# Nanobody variants against a bacterial YutG/PgpA domain-containing protein

The surface covered by this nanobody was built mostly from helices, with adjoining loops, and mixed nonpolar side chains with charged and polar ones. It belonged to a bacterial YutG/PgpA domain-containing protein, of which the sequence here may represent a single domain.

Target sequence: MAKEGINLKDLINTALEMYIPHPKLGTKEEMARKLREEFKKTFQDVNVCALVIAGLYLEEAGKKGLIPGLSREEYRKDPVHLIADELLGIQIAQYIAGSRALFEFERFDKKKPGILKGLPPVMDDVIGGLIAGVLVKVCS

Starting nanobody (VHH): QLQLVESGGGLVQAGGSLRLSCTASGSTFLMGWFRQGPGKEREFVAYIWVFVDVTWYADSVKGRFTISRDNAKNTLYLQMNSLKSEDTAVYYCAARTLTPDHQEVWGKGTRVTVSS

The predicted pose of the binder on its target:
């Protein structure tokens, strides 16, 4: 859980933990500038806003025990039979950058770089999908 | 517990300007302004995605209102220019967090009255 909330620097640094420098793509410093612009552009898309908001509401429902078939206590343990959060993260990544983003989302989900470790179960995947998608898009 | 406190409401002449403030007691992810006029439903005014500084406005206020944020003071602003009598309402600050405890929080509101 972030004490001061998530900021753009945190998103960029999380993305950069997974960035492999390449002569055509630039240094980490050059990539950080590209990521800043792309994150801002991405949130001007109403579909991205809607999918992130869907994740926020799903998180709230899970925390409150309002998902039929899943207790509050089960939700807090990140239950193995709930995969809706991963599906949402995958779709966010794919919406942003196409099928290549699916492989990158898997890397972020497995490694959980940077701020992803401190996020609640649904928003972990939502923010992970967002970062993975943006990184792939900038590197395309 | 996240708390939101609005200020800056008051009486203003049509064509005038007013600046609303909303101070948050903790971290936020999405912040915005809503309003409820006499006998009307609460309606969206403006949002800001805090971490990317991307803003959204209702059509009725585009070009006249500006939402902004001072990260150091954890304060959200709504600059209202070219005010019309239709802008008369109670203005509410709203926020969402990423913490499980505070998904959606509302302030108590601040009244804006635009006289002709």
């Amino acid at each position: 859980m972030a004490k001061e909330g998530i900021n753009l620097k945190d998103l960029i640094n999380t993305a950069l933990e997974m960035y492999i420098p390449h002569p055509k793509l630039g240094t980490k410093e050059e990539m950080a500038r590209k990521l800043r612009e792309e994150f801002k552009k991405t949130f001007q898309d109403v579909n991205v806003c809607a999918l992130v908001i869907a994740g926020l509401y799903l998180e709230e429902a899970g925390k409150k025990g309002l998902i039929p078939g899943l207790s509050r206590e089960e939700y807090r343990k990140d239950p193995v039979h709930l995969i809706a959060d991963e599906l949402l993260g995958i779709q966010i990544a794919q919406y942003i950058a196409g099928s290549r983003a699916l492989f990158e989302f898997e890397r972020f989900d497995k490694k959980k770089p940077g701020i992803l470790k401190g996020l609640p179960p649904v928003m972990d995947d939502v923010i992970g999908g967002l970062i993975a998608g943006v990184l792939v898009k900038v590197c395309s | 517990q996240l708390q939101l406190v609005e200020s800056g409401g008051g009486l203003v002449q049509a064509g005038g300007s007013l600046r609303l403030s909303c101070t948050a007691s903790g971290s936020t992810f999405l912040m915005g302004w809503f309003r409820q006029g006499p006998g009307k439903e609460r309606e969206f005014v403006a949002y800001i995605w805090v971490f990317v500084d991307v803003t959204w406005y209702a059509d009725s206020v585009k070009g006249r209102f500006t939402i902004s944020r001072d990260n150091a003071k954890n304060t959200l602003y709504l600059q209202m220019n070219s005010l019309k009598s239709e802008d008369t309402a109670v203005y509410y600050c709203a926020a969402r967090t990423l913490t499980p405890d505070h998904q959606e929080v509302w302030g108590k509101g601040t009244r804006v009255t635009v006289s002709s």

Binding was never measured; all structures and outcomes here were computed predictions. Residues were numbered sequentially along each chain, without an antibody scheme. Each step made substitutions in the incumbent, the best binder up to that point, and was compared with it.

## 1. F51->R

Predicted affinity fell with F51->R, and the starting design remained the incumbent. The substitution exchanged an aromatic ring for a flexible, positively charged side chain. Neither version could be placed reliably on the target, so no contacts were available to explain the difference.

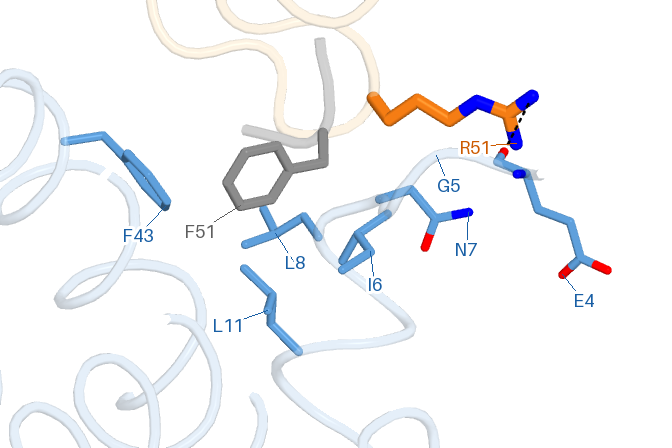
F51->R near target N7, L8, L11 and F43, with the old side chain in gray, the new one in orange and target residues in blue. Throughout, dashed lines are the polar contacts of just the one model drawn; some don't hold up in repeat predictions, and the text doesn't count them.

## 2. R96->F

R96->F was predicted to strengthen binding greatly, and the variant became the incumbent. Where the arginine design had no settled placement, binder F96 lay against L56 and Y57 on a target helix. A leucine and a tyrosine offer a largely nonpolar surface, which probably suited a phenyl ring much better than a charge that is costly to bury.

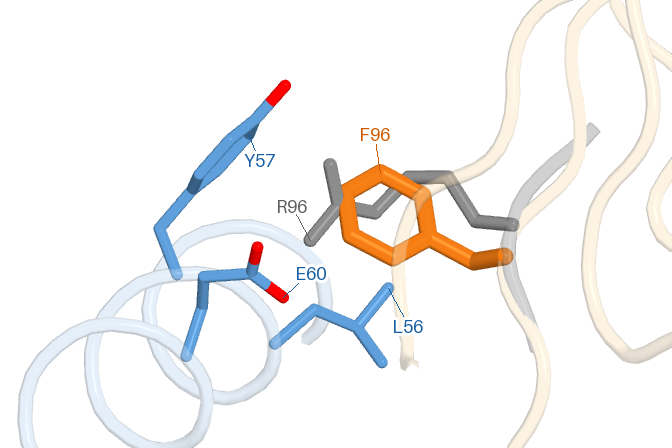
R96->F beside target L56, Y57 and E60.

## 3. F96->G

With F96->G, the modelled interface deteriorated sharply, so phenylalanine stayed. Glycine left no side chain to cover target L56 and Y57, and the binder's position became uncertain again. This suggested that removing arginine had not been enough, and that the ring itself contributed.

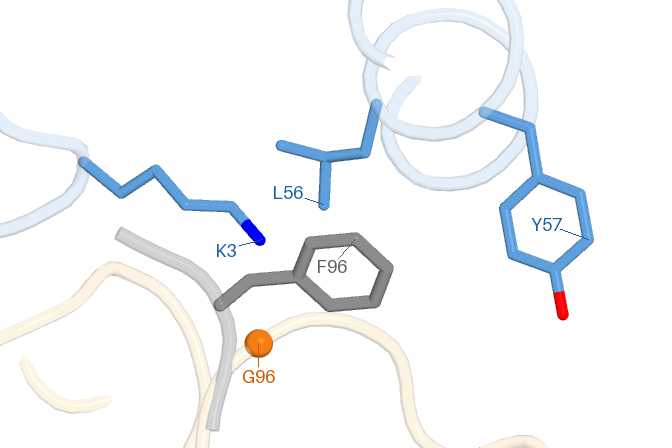
F96->G with target L56 and Y57.

## 4. E104->L

Predicted affinity rose with E104->L, which was carried forward. Binder E104 had hydrogen-bonded to target Y57 and rested against it; leucine kept only the packing. Elsewhere, binder S27 gained a hydrogen bond to the backbone of target E4, and binder W49 met target L56. An uncharged neighbor may have suited the tyrosine ring, although the more distant gains could also have mattered.

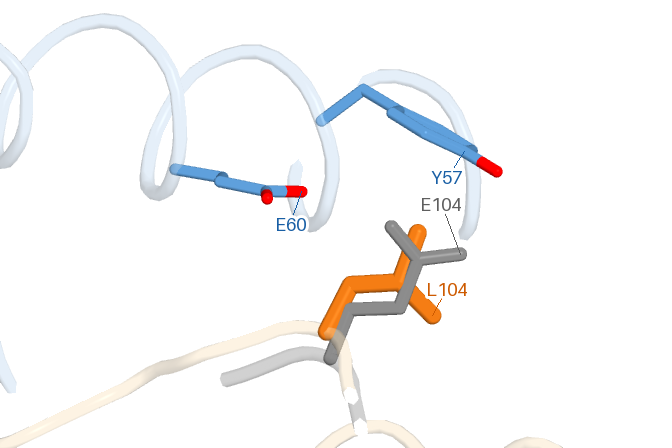
E104->L next to target Y57 and E60.

## 5. V54->L

V54->L was predicted to impair binding severely and was dropped. Binder V54 had fitted against target K40 and F43, whereas the leucine variant had no dependable bound arrangement. Both side chains are nonpolar, so the likely difficulty was shape: leucine is longer and branches farther from the backbone.

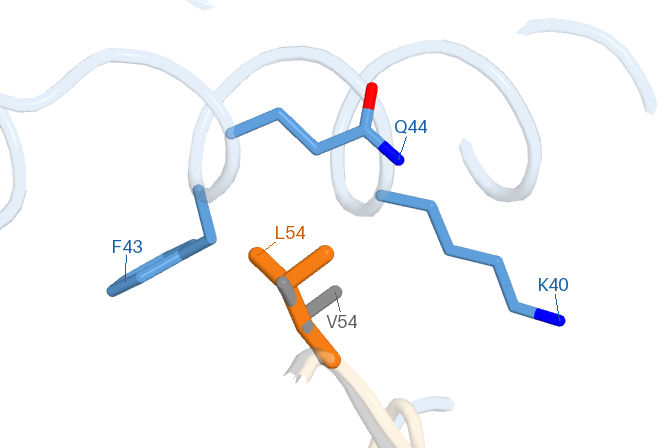
V54->L near target K40, F43 and Q44, with the variant laid onto the incumbent's pose.

## 6. F51->P

The modelled interface improved with F51->P, giving a new incumbent. Binder F51 had contacted target N7, L11 and F43. Proline instead sat against I6 and N7 in a target loop, and its backbone formed a hydrogen bond with that of target L8. Proline restricts backbone rotation, which may have favored this close pairing enough to offset the lost aromatic contacts.

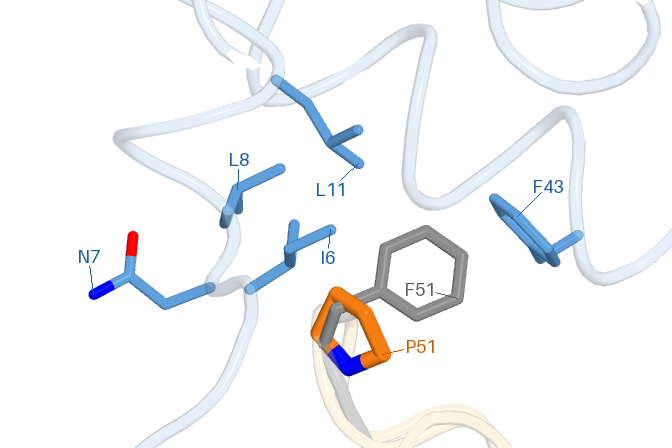
F51->P among target I6, N7, L8, L11 and F43.

## 7. F96->L, H102->A and Q103->R

Together, F96->L, H102->A and Q103->R were predicted to weaken binding greatly, and the incumbent stood. Binder F96 had covered target L56 and Y57. Binder H102 had lain along target L56, E59 and E60, hydrogen-bonding to the L56 backbone and, through its own backbone, to target K63. Binder Q103 had no consistent partner. The variant could not be positioned with confidence, and the loss could not be assigned to any one substitution.

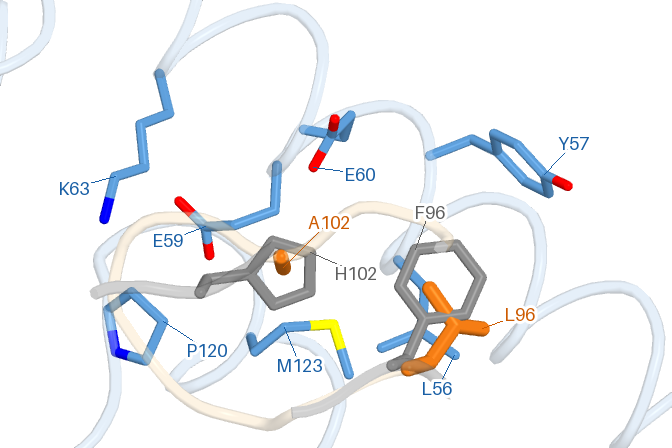
H102->A and F96->L near target L56, Y57, E59, E60 and K63, overlaid on the incumbent's pose.

## 8. V52->A, W56->P and F96->P

Predicted affinity fell steeply with V52->A, W56->P and F96->P, and none was kept. Binder V52 had touched target F39, K40 and F43, while binder W56 had hydrogen-bonded to the F43 backbone and leaned on target Q44, V46 and C49. The ring at binder position 96 was also removed, and no reliable complex emerged. Lost nonpolar bulk and backbone strain from the prolines were both plausible causes.

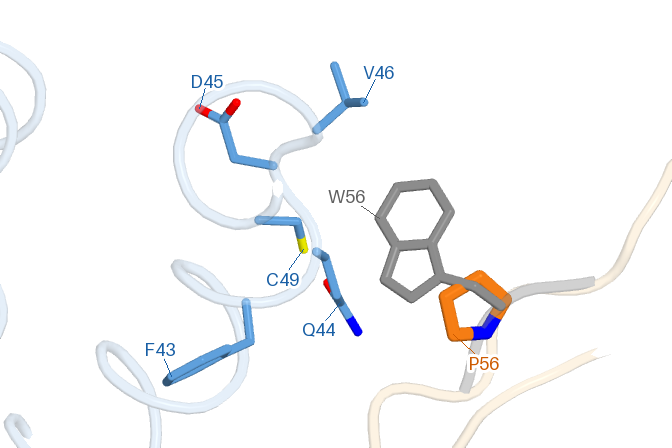
W56->P by target F43, Q44, V46 and C49, with the variant superposed on the incumbent's pose.

## 9. F96->I

F96->I was predicted to weaken binding, leaving the incumbent unchanged. Isoleucine still reached target L56 but not Y57, and binder L104 lost its contact with that tyrosine too. Nonpolar character alone therefore seemed insufficient; the broad phenyl ring apparently spanned the patch better than a branched chain.

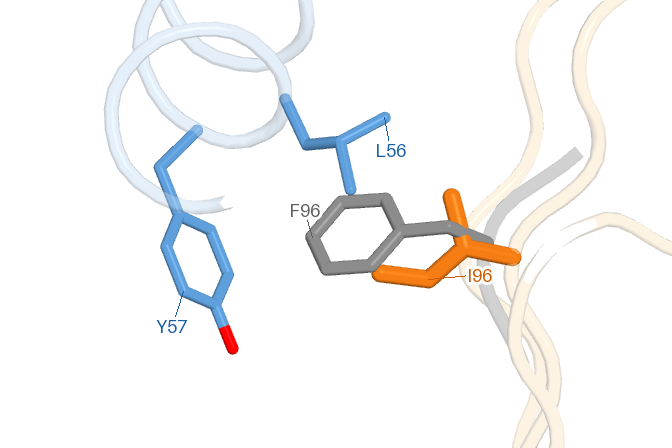
F96->I against target L56 and Y57.

## 10. W56->Y, H102->A and L104->P

The combination of W56->Y, H102->A and L104->P was predicted to improve binding, and all three entered the incumbent. Binder Y56 kept the hydrogen bond to the target F43 backbone and added one to the Q44 backbone, still touching Q44 and C49 but no longer V46. Binder A102 gave up histidine's hydrogen bonds and only grazed target E60 and K64, while P104 merely brushed target Y57.

Nearby, binder F96 reached target I53 and binder P100 settled against target E59 and E60, although the backbone of binder D101 lost a hydrogen bond to target K63. The loop may have reseated itself along the helix, but this step alone could not apportion the credit.

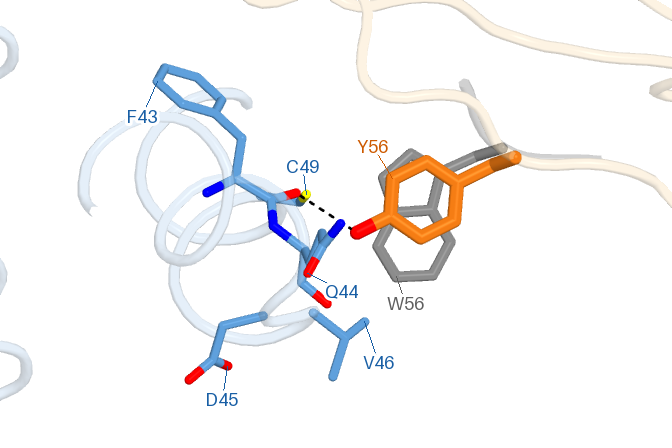
W56->Y alongside target F43, Q44, V46 and C49.

## 11. P104->G

The modelled interface deteriorated greatly with P104->G, so proline was retained. Neither residue made much direct contact: proline had skimmed target Y57, and glycine skimmed E60. Elsewhere, however, binder V54, F96 and P100 parted from target K40, I53 and E59, respectively. Proline's role was probably to hold a loop shape that flexible glycine could not maintain.

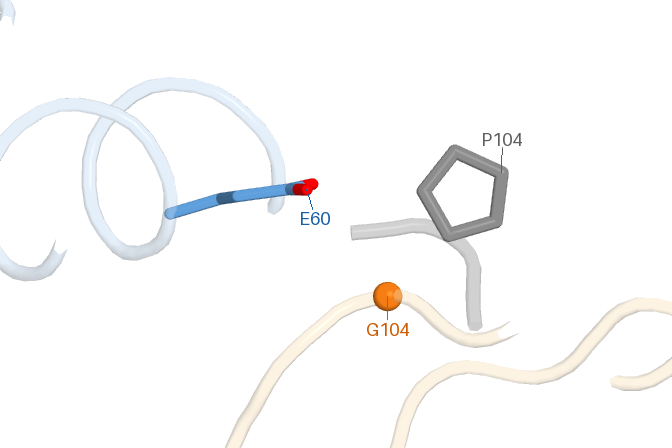
P104->G near target E60, with the old binder laid onto the new pose.

## 12. Y56->W

Predicted affinity fell on making the reversal Y56->W, and tyrosine stayed. Tryptophan added contact with target D45 and V46 but lost the hydrogen bond to the Q44 backbone. Binder L30 replaced F96 against target I53, and binder Q103 stopped packing against target E60. This comparison isolated an advantage for tyrosine in this background, perhaps because its hydroxyl can both donate and accept hydrogen bonds, whereas the indole NH only donates.

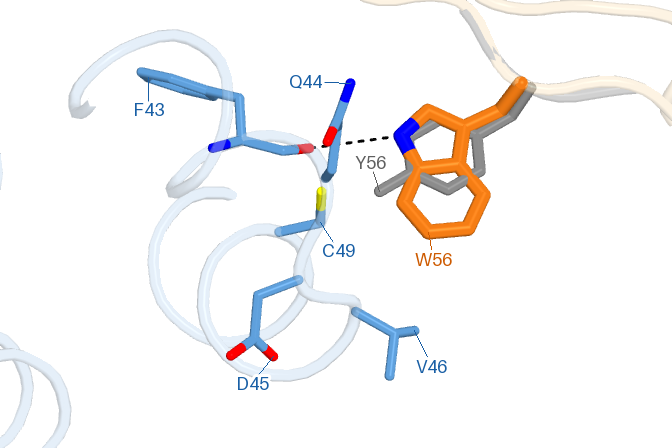
Y56->W with target F43, Q44, D45, V46 and C49.

## 13. V54->I

V54->I was predicted to weaken binding greatly and was set aside. Isoleucine kept valine's contacts with target F43 and Q44 but lost K40. Binder T28 gained a backbone hydrogen bond with target I6 and binder V50 met target G5, while binder P100 left target E60. As with leucine in step 5, an extra carbon seemed poorly accommodated, here perhaps shifting the whole binder.

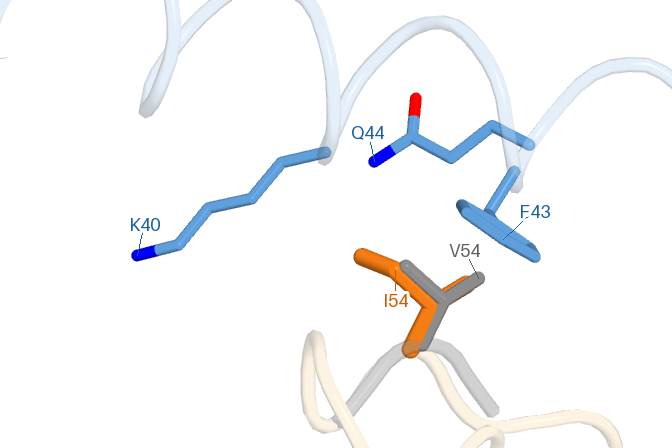
V54->I beside target K40, F43 and Q44.

## 14. P51->S, D101->N and A102->V

A large fall in predicted affinity followed P51->S, D101->N and A102->V, and the incumbent held. Serine preserved proline's contacts with target I6, N7 and L8, and valine, like alanine, hardly met the target. Binder N101 lost aspartate's salt bridge to target K63 and its backbone hydrogen bond to K64, only grazing E60. Binder V52 and P100 also separated from target F39 and E60, respectively. The missing charge was a plausible cause, but it was not tested alone.

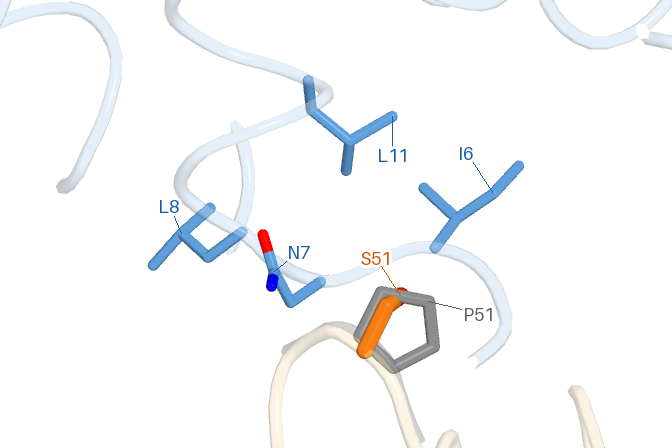
P51->S next to target I6, N7, L8 and L11.

## 15. V54->I, F96->L and L98->S

Introduced together, V54->I, F96->L and L98->S were predicted to impair binding severely and were discarded. Binder V54 had contacted target K40, F43 and Q44; binder F96 had covered target I53, L56 and Y57; and binder L98 had rested on target I6 and M123. The variant had no well-defined placement. Small, polar serine probably suited its nonpolar neighbors poorly, but V54->I had already been very costly by itself.

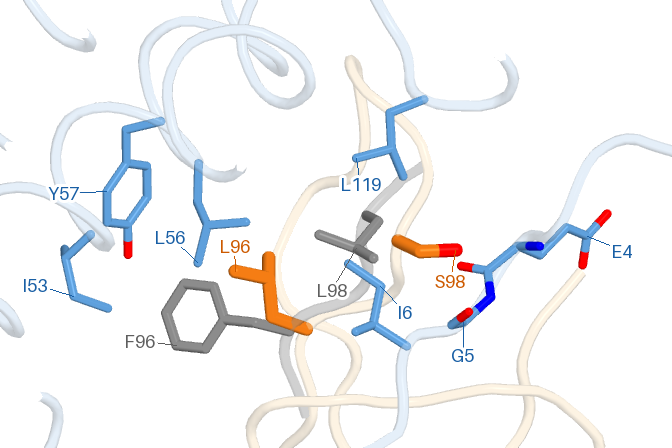
L98->S and F96->L near target I6, I53, L56 and Y57, overlaid on the incumbent's pose.

## 16. P51->L, Y56->F and D101->G

With P51->L, Y56->F and D101->G, the modelled interface deteriorated sharply, and the incumbent was kept. The set replaced the proline paired with target L8, removed the hydroxyl bonded to the backbone of target F43 and Q44, and deleted the carboxylate facing target K63. Any of these might have mattered, but the resulting complex was too uncertain to show which.

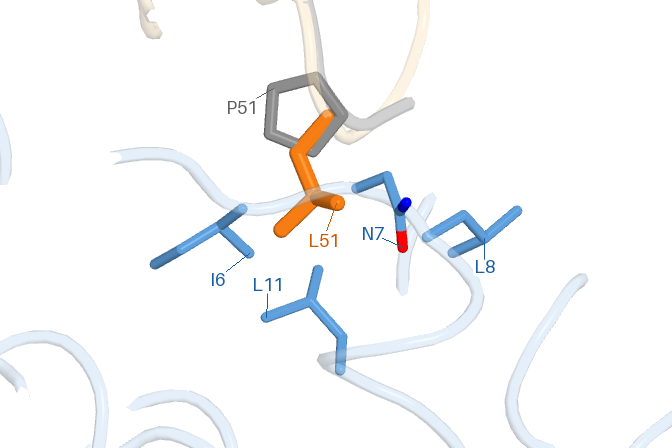
P51->L by target I6, N7, L8 and L11, with the variant placed on the incumbent's pose.

## 17. P104->I

P104->I was predicted to weaken binding and was not adopted. Whereas proline had scarcely touched target Y57, isoleucine lay against target E60 and hydrogen-bonded to it through the binder backbone. Yet binder V54, F96 and P100 again lost target K40, I53 and E59, as they had with glycine. Loop shape appeared to matter more here than direct contact.

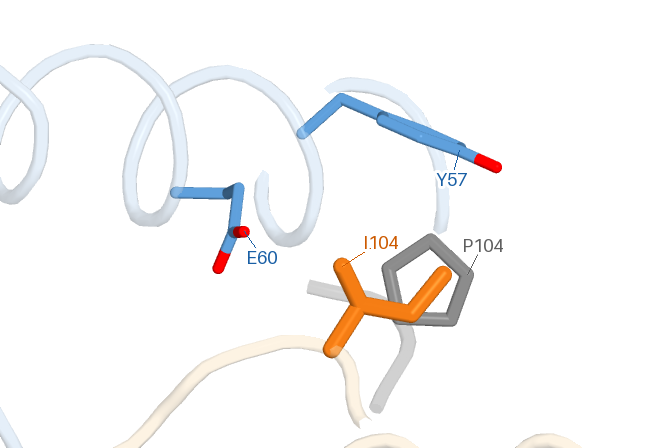
P104->I near target Y57 and E60, with the old binder superposed on the new pose.

## The final design

The best design of the series came from step 10, with a predicted affinity far above that of the start and a confidently modelled interface. Its net substitutions were F51->P, W56->Y, R96->F, H102->A and E104->P.

Final nanobody: QLQLVESGGGLVQAGGSLRLSCTASGSTFLMGWFRQGPGKEREFVAYIWVPVDVTYYADSVKGRFTISRDNAKNTLYLQMNSLKSEDTAVYYCAAFTLTPDAQPVWGKGTRVTVSS

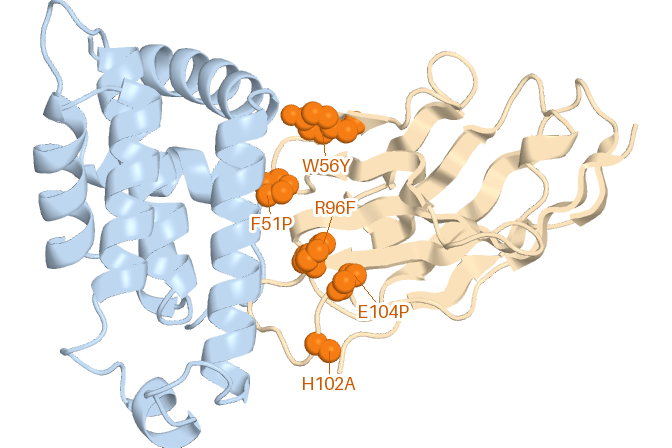
The whole final complex, with the target in pale blue, the binder in pale orange and side chains that differ from the start as orange spheres.

## What the predictions favored

The predictions favored phenylalanine at binder position 96, spanning target I53, L56 and Y57. Other nonpolar binder residues extended the interface, although none was varied alone: F29 on target V52, L56 and I127; W49 on target F43, C49, V52 and I53; V52 on target F39, K40 and F43; and L98 on target I6 and M123.

Around target K40, F43 and Q44, the preference was for a compact valine at binder position 54 and a hydrogen-bonding tyrosine at 56. Proline was favored at binder position 51, against the backbone of target L8, and at 104, where it probably shaped the loop. That loop brought binder P100 and Q103 against target E60 and paired binder D101 with target K63, making an acidic side chain the cautious choice at 101.

The predictions argued against arginine, glycine or isoleucine at binder position 96, larger aliphatic residues at 54, arginine at 51, tryptophan in place of Y56, and glycine or isoleucine in place of P104. Added local contact was a poor guide to predicted affinity when it came with lost packing elsewhere along the target's helices.